Q: The target is a DUF465 domain-containing protein from a Magnetococcales bacterium: MGINHAVNEELLENNYQYKKLHEEHSAAERALKEESLRPAVDTSKIAQLKRRKLQLADKMKSIDAAF

The starting antibody Fv, numbered sequentially along each chain, is: VH: EVQLVESGGGLVKPGGSLRLSCAASGFTFSDSRMHWVRQAPGKGLEWVSSINKGGDVAYYADSVKGRFTISRDNSGNSLFLQMNSLRVEDTAVYYCAREVRVKRGSGSSDVEINWGQGTLVTVSS VL: QSVLTQTPSASGTPGQRVTISCSGSRSNPGIRVFYWFQQFPGAAPQLLIYRTKPASSGVPARFSGSKSDTSASLAISGLRSEDEAHYYCAAIDYDRFTKVFGGGTKVTVL

Modelled complex:
Amino acid sequence: MGINHAVNEELLENNYQYKKLHEEHSAAERALKEESLRPAVDTSKIAQLKRRKLQLADKMKSIDAAF
Amino acid sequence: EVQLVESGGGLVKPGGSLRLSCAASGFTFSDSRMHWVRQAPGKGLEWVSSINKGGDVAYYADSVKGRFTISRDNSGNSLFLQMNSLRVEDTAVYYCAREVRVKRGSGSSDVEINWGQGTLVTVSS
Amino acid sequence: QSVLTQTPSASGTPGQRVTISCSGSRSNPGIRVFYWFQQFPGAAPQLLIYRTKPASSGVPARFSGSKSDTSASLAISGLRSEDEAHYYCAAIDYDRFTKVFGGGTKVTVL
Repeated sequence: MGINHAVNEELLENNYQYKKLHEEHSAAERALKEESLRPAVDTSKIAQLKRRKLQLADKMKSIDAAF
Repeated sequence: EVQLVESGGGLVKPGGSLRLSCAASGFTFSDSRMHWVRQAPGKGLEWVSSINKGGDVAYYADSVKGRFTISRDNSGNSLFLQMNSLRVEDTAVYYCAREVRVKRGSGSSDVEINWGQGTLVTVSS
Repeated sequence: QSVLTQTPSASGTPGQRVTISCSGSRSNPGIRVFYWFQQFPGAAPQLLIYRTKPASSGVPARFSGSKSDTSASLAISGLRSEDEAHYYCAAIDYDRFTKVFGGGTKVTVL
């Protein structure tokens, strides 16, 4: 399931917490792609990374809604 | 044809209460952040309060925190300001303001702000 | 606690350039000065500039804005008598989601 959350560009530029969450989300996305391409995929690590992405997206959505 | 019409201003004694209303039309009210801004006679603008689109998160200037409550009714296209424990220094014209992010082409800002005409609140013995 | 310091007054003759400054406190670096409002006597304010862009195509080209982290400037080139008004800068505190106005600048056309 892909991410359906639209990035708030105003917050990305001006809110440090939102920017950090976006950077961490991007890092988790890269790590997920990298692990998925390995010959011996660690399915526990895949599940952990997917959960992490969702947590980060939820935090970003919460900040956006409050703004 | 965006319209914002404030009402509920008047004369009140210190310690009293007033409830301001702002009736909105000509736009999708629930897509806009809303603000109250005041201006004492002969003075500058002072931000008072803001509320998010959903109405569940509100922000206040330190000068009014604990005394004023902003709220909105999205189904009734209305914004409110409940003002309690009023002081002489709260005397001002109170403006309702709409703020929305828009997607525009090059050359123009990506924000719209619209103001009502204001309603006068006088706090005097 | 955030304070925006504006030039209190500015004046010029028709055709001159007038510049208004607005600066925020260095003690609050999260403040972003993004708004310029114009207010005529007896009327509600109107947005003139957001960041550095005009609010609409109706804003005369002689109005221009510039900004840095905690400061902003508004310039009126080719000053006209109809530009006589009060001008307010405003900022957002992106950590608290609060706003603040500058004290205002009265522009007089001589």

A: All structures and binding changes here are computed predictions, and none is confirmed by measurement.

Q: Where does a candidate land with glutamine in place of heavy-chain Lys103, phenylalanine in place of light-chain Tyr94 and asparagine in place of light-chain Asp95?

A: Far below the parent sequence in predicted binding, with no reliable docking. Of these residues, only Tyr94 has steady contacts, lying against target Glu10, Asn14 and Phe67. Phenylalanine lacks its hydroxyl for bonding to Glu10, but no single swap can be blamed.

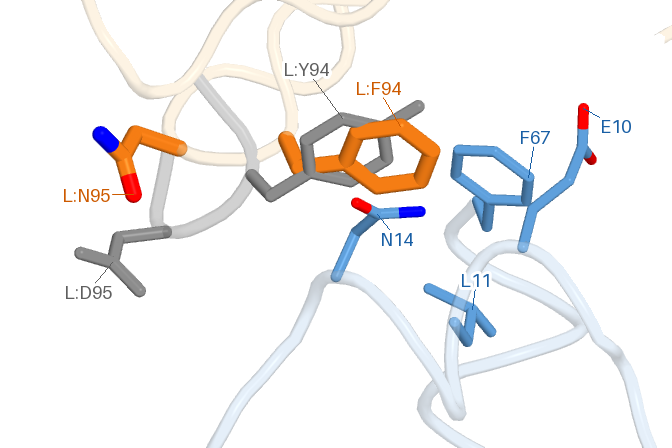
Light-chain Tyr94 to phenylalanine and Asp95 to asparagine near target Glu10, Asn14 and Phe67, with old side chains gray, new ones orange and the target's blue. Each close-up shows one of several predicted models, with close polar atoms joined by dashes; the description keeps to bonds found in a majority of the models.

Q: Are light-chain swaps to leucine in place of Arg32, arginine in place of Tyr50 and lysine in place of Arg51 worth keeping?

A: No, predicted binding declines sharply, and the placement becomes uncertain. Arg32 and Tyr50 only graze the target, whereas Arg51 forms a salt bridge with its Glu13, which the shorter lysine may not reproduce.

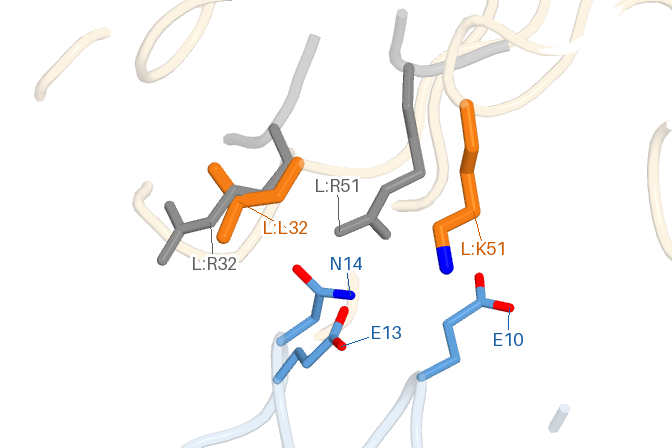
Light-chain Arg51 to lysine and Arg32 to leucine, with target Glu10, Glu13 and Asn14.

Q: Up, down or flat: asparagine in place of heavy-chain Arg33, with light-chain valine in place of Ile92 and phenylalanine in place of Tyr94?

A: Far down, the prediction says, without a dependable complex. Arg33 rests on the target's terminal Phe67 and hydrogen-bonds to its backbone; asparagine may be too short for that.

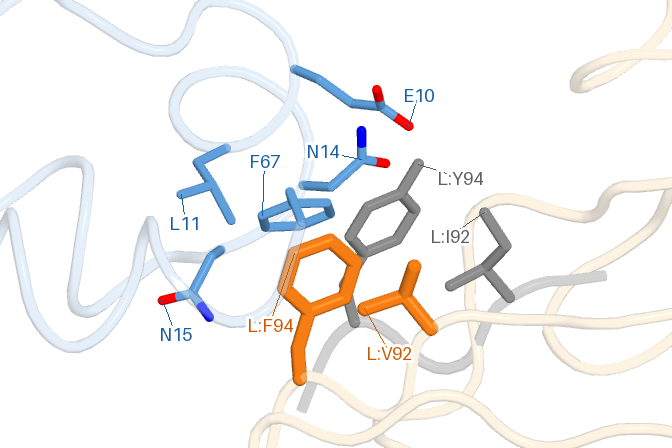
Light-chain Tyr94 to phenylalanine and Ile92 to valine, with target Glu10, Asn14 and Phe67.

Q: How does binding shift with heavy-chain glutamine in place of Lys103 and threonine in place of Ser109, plus phenylalanine in place of light-chain Tyr94?

A: It is predicted to strengthen, and this becomes the parent sequence. Both heavy-chain positions gain steady contacts: Gln103's amide hydrogen-bonds to the backbone of target Val7 and Glu9, and Thr109, a methyl larger than serine, meets target Glu10. Light-chain Phe94 gives up the bond to Glu10 but keeps its packing. Two of these swaps also appear in the first candidate, so context evidently matters.

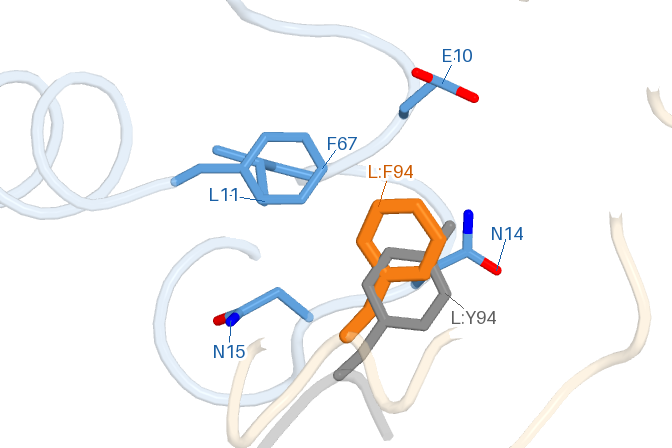
Light-chain Tyr94 to phenylalanine, with target Glu10, Asn14, Asn15 and Phe67.

Q: Could serines in place of heavy-chain Arg33 and Arg101, with tyrosine in place of light-chain Phe94, tighten the hold?

A: No, the modelled hold is much looser, with no clear binding position. Both arginines lie against target Phe67, and Arg101 pairs with target Glu10. Serine has neither their reach nor their charge.

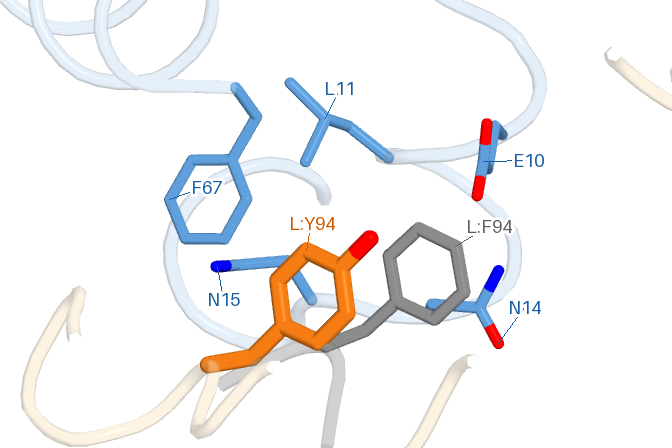
Light-chain Phe94 to tyrosine, with target Glu10, Asn14 and Phe67.

Q: True or false: lysines in place of heavy-chain Gln103 and light-chain Arg32, with tyrosine in place of light-chain Phe94, cost some binding.

A: True, predicted binding drops. Tyr94 regains its bond to target Glu10, but Lys103 loses glutamine's backbone bonds and Lys32 loses arginine's bond to target Asn14. The losses seem to outweigh the gain.

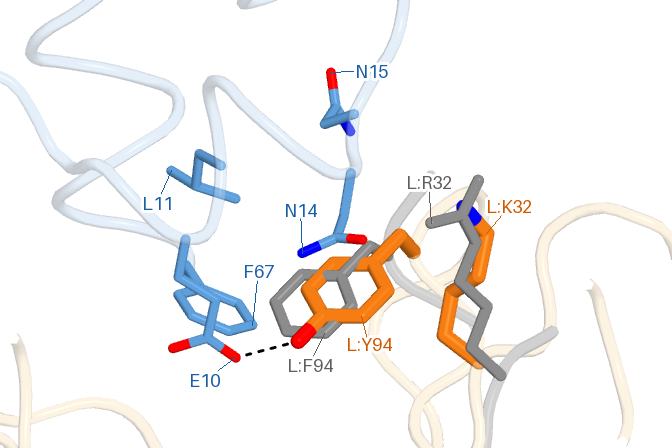
Light-chain Phe94 to tyrosine and Arg32 to lysine, with target Glu10, Asn14 and Phe67.

Q: Where do we land with phenylalanine in place of heavy-chain Arg33 and histidines in place of heavy-chain Arg101 and light-chain Arg51?

A: Far below the parent sequence in the predictions, with no trustworthy docking. These mostly uncharged rings are probably poor substitutes for arginines that bond to the target's Phe67 backbone, Glu10 and Glu13.

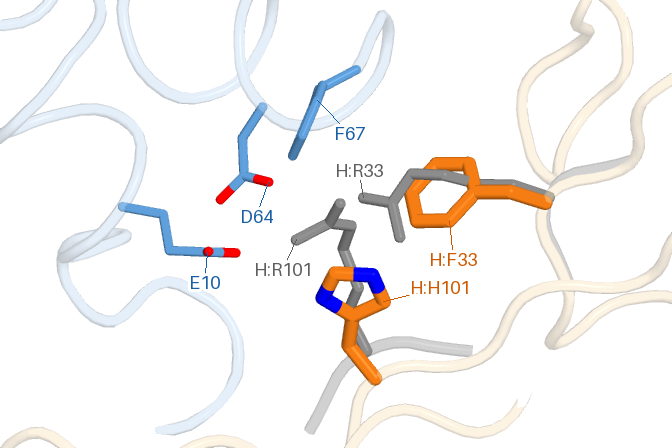
Heavy-chain Arg33 to phenylalanine and Arg101 to histidine, laid onto the parent sequence's pose, with target Glu10, Asp64 and Phe67.

Q: Is it worth adopting tyrosine in place of heavy-chain Val100, with light-chain serine in place of Ile31 and asparagine in place of Asp95?

A: Yes, computed binding improves, and all three carry forward. Asp95 bonds to the backbone of target Tyr16; Asn95, whose amide can both donate and accept hydrogen bonds, adds the backbone of target Asn14. That may explain the gain, although the swap is not isolated. Tyr100 makes no lasting contact, and Ser31 only brushes Asn14.

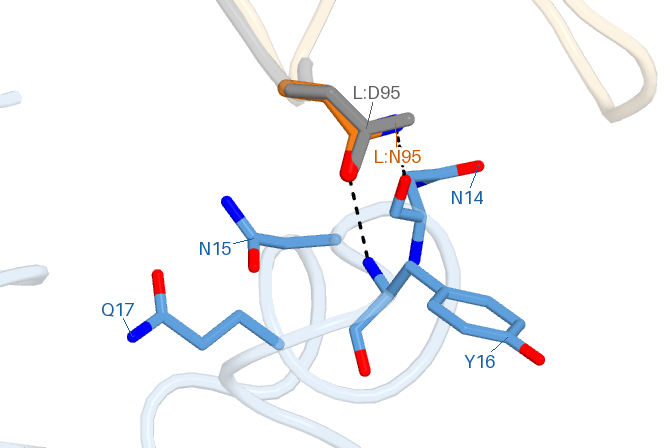
Light-chain Asp95 to asparagine, with target Asn14, Asn15 and Tyr16.

Q: Up, down or flat: leucines in place of heavy-chain Gly107 and light-chain Phe97, and tyrosine in place of light-chain Phe94?

A: Steeply down in predicted binding, with no settled placement. Phe97 covers a hydrophobic patch of target Leu11, Ile63, Ala66 and Phe67, which leucine may underfill. A side chain at 107 could also disturb glycine's backbone bond to target Glu9.

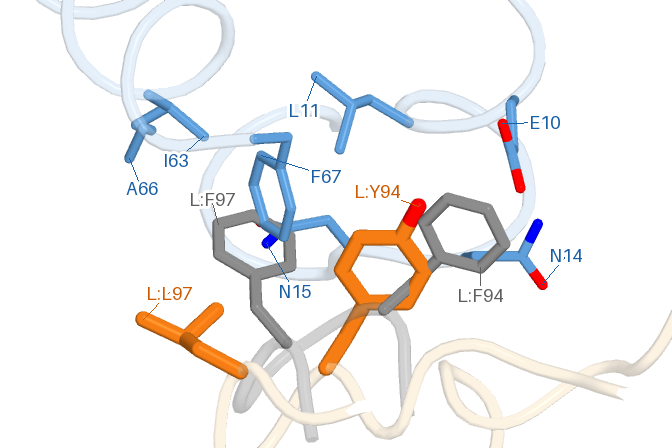
Light-chain Phe94 to tyrosine and Phe97 to leucine, with target Leu11, Asn14, Ile63 and Phe67.

Q: What happens with heavy-chain tyrosine in place of Gln103 and aspartate in place of Ser106, plus glycine in place of light-chain Pro29?

A: Binding is expected to weaken greatly. Tyr103 bonds to target Asn8 and Glu10, but glutamine's backbone bonds vanish, as does the bond from heavy-chain Gly107 to target Glu9. Asp106 makes no steady contact and may be repelled by that glutamate. Position 29 stays clear of the target.

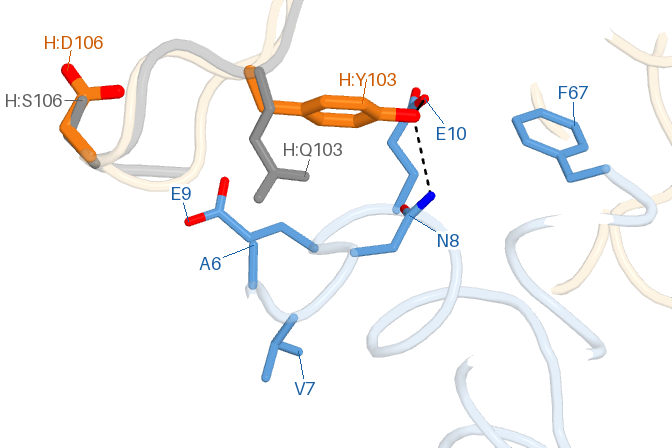
Heavy-chain Gln103 to tyrosine and Ser106 to aspartate, with target Val7, Asn8, Glu9 and Glu10.

Q: Could lysine in place of heavy-chain Arg33, with light-chain isoleucine in place of Arg51 and tryptophan in place of Phe97, give a tighter hold?

A: No, a far looser one is predicted, and the docking is unreliable. Isoleucine cannot replace Arg51's salt bridges, now to target Glu10 and Glu13. Lysine lacks arginine's flat end, and tryptophan may crowd the hydrophobic patch.

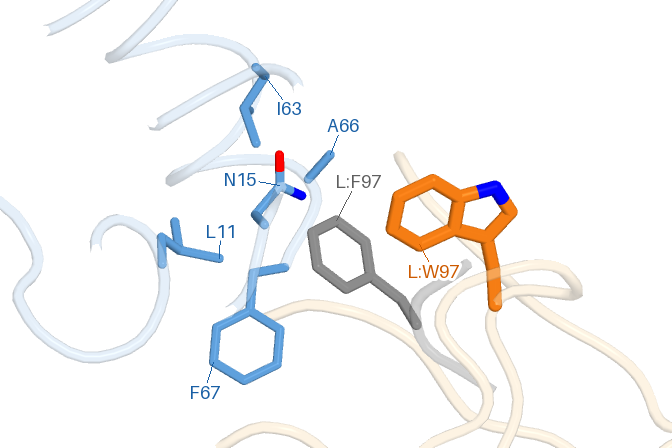
Light-chain Phe97 to tryptophan, laid onto the parent sequence's pose, with target Leu11, Ile63, Ala66 and Phe67.

Q: True or false: aspartates in place of heavy-chain Gly105 and Ser108, with tryptophan in place of light-chain Phe97, cost binding.

A: True, the predicted loss is large, and no convincing complex forms. Both heavy-chain positions skim target Glu9, so charge repulsion is possible, as is crowding by tryptophan.

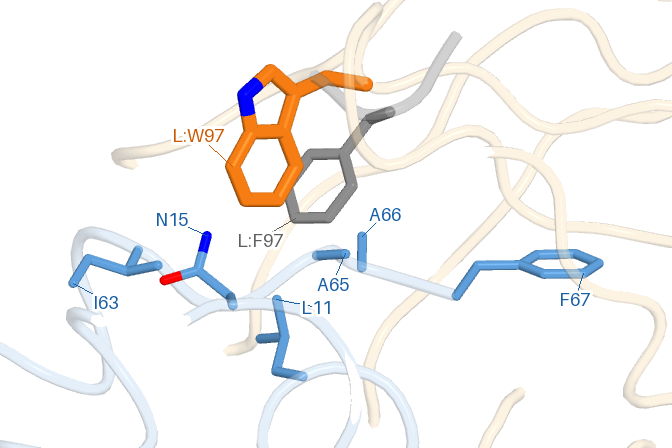
Light-chain Phe97 to tryptophan, with target Leu11, Ile63, Ala66 and Phe67.

Q: Where does a candidate stand with glycine in place of heavy-chain Thr109, and light-chain glutamate in place of Ile92 and leucine in place of Phe94?

A: Below the parent sequence in modelled binding. Leu94 keeps phenylalanine's contacts, but Gly109 has no side chain to meet target Glu10, and the charged Glu92 hardly reaches target Phe67, where isoleucine packs.

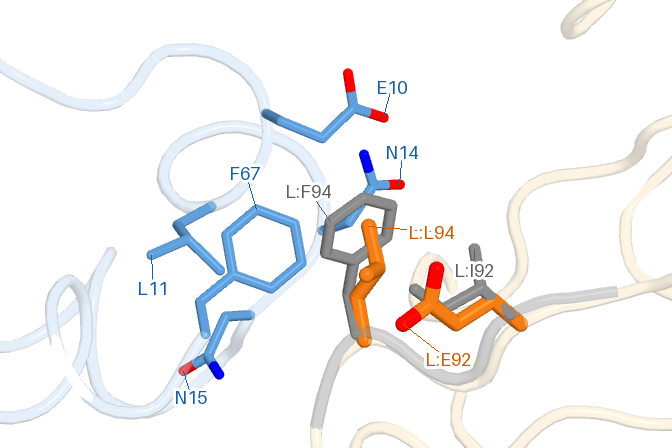
Light-chain Phe94 to leucine and Ile92 to glutamate, with target Glu10, Asn14 and Phe67.

Q: Should we keep glutamate in place of heavy-chain Ser108, with light-chain leucine in place of Arg32 and threonine in place of Ile92?

A: Yes, predicted binding improves, making this the parent sequence. The contacts explain little: Glu108 and Leu32 make no steady ones, and Thr92 has less contact with target Phe67 than isoleucine. Heavy-chain Thr109 gains a hydrogen bond to target Glu10, while heavy-chain Gly107 loses its bond to target Glu9.

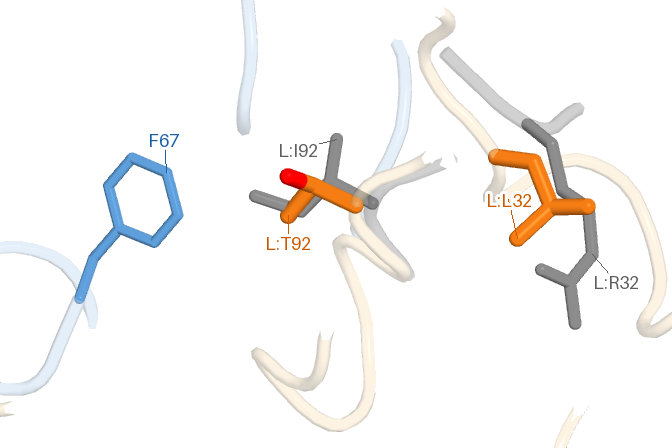
Light-chain Ile92 to threonine and Arg32 to leucine, with target Phe67.

Q: Up, down or flat: heavy-chain isoleucine in place of Val57 and serines in place of Gln103 and Thr109?

A: Down, by prediction. Ile57 sits against target Ala66 as valine does. Ser109 keeps the bond to target Glu10 but loses the packing, and Ser103 appears too short to reach the backbone of target Val7 and Glu9.

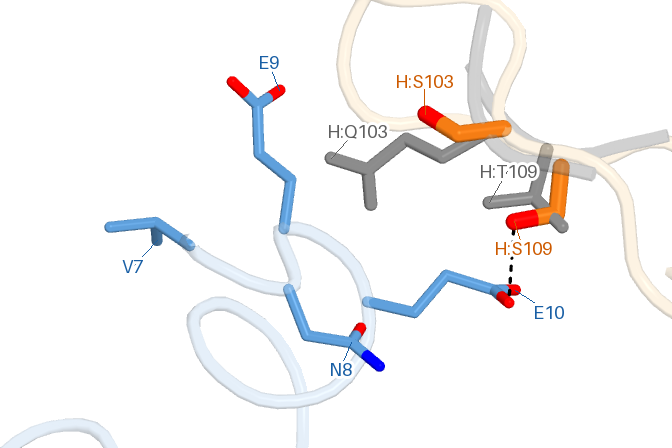
Heavy-chain Gln103 to serine and Thr109 to serine, with target Val7, Glu9 and Glu10.

Q: Which design is best overall?

A: The one with heavy-chain Tyr100, Gln103, Glu108 and Thr109 and light-chain Ser31, Leu32, Thr92, Phe94 and Asn95, predicted to bind far better than the start: VH: EVQLVESGGGLVKPGGSLRLSCAASGFTFSDSRMHWVRQAPGKGLEWVSSINKGGDVAYYADSVKGRFTISRDNSGNSLFLQMNSLRVEDTAVYYCAREYRVQRGSGETDVEINWGQGTLVTVSS VL: QSVLTQTPSASGTPGQRVTISCSGSRSNPGSLVFYWFQQFPGAAPQLLIYRTKPASSGVPARFSGSKSDTSASLAISGLRSEDEAHYYCAATDFNRFTKVFGGGTKVTVL

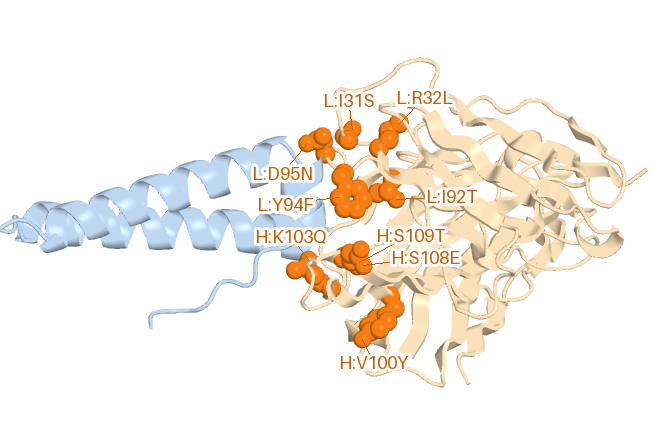
The final complex, target pale blue and binder pale orange, with side chains that differ from the start as orange spheres.

Q: What does this target want from a binder?

A: The predictions favor arginines at heavy-chain 101 and light-chain 51 for the target's Glu10 and Glu13, and at heavy-chain 33 against its Phe67. They favor phenylalanine at light-chain 97 on the hydrophobic patch and at light-chain 94 beside it, and threonine at heavy-chain 109 against Glu10. Exposed target backbone suits the amides of heavy-chain Gln103 and light-chain Asn95, while heavy-chain Asn52 and Tyr59 bond to it at Ala65 and Ala66.

They discourage replacing those arginines, resizing light-chain Phe97 or exchanging heavy-chain Gln103. Aspartates near target Glu9 also look risky, though heavy-chain Glu108 is tolerated. Because swaps always come in threes, each preference remains an inference.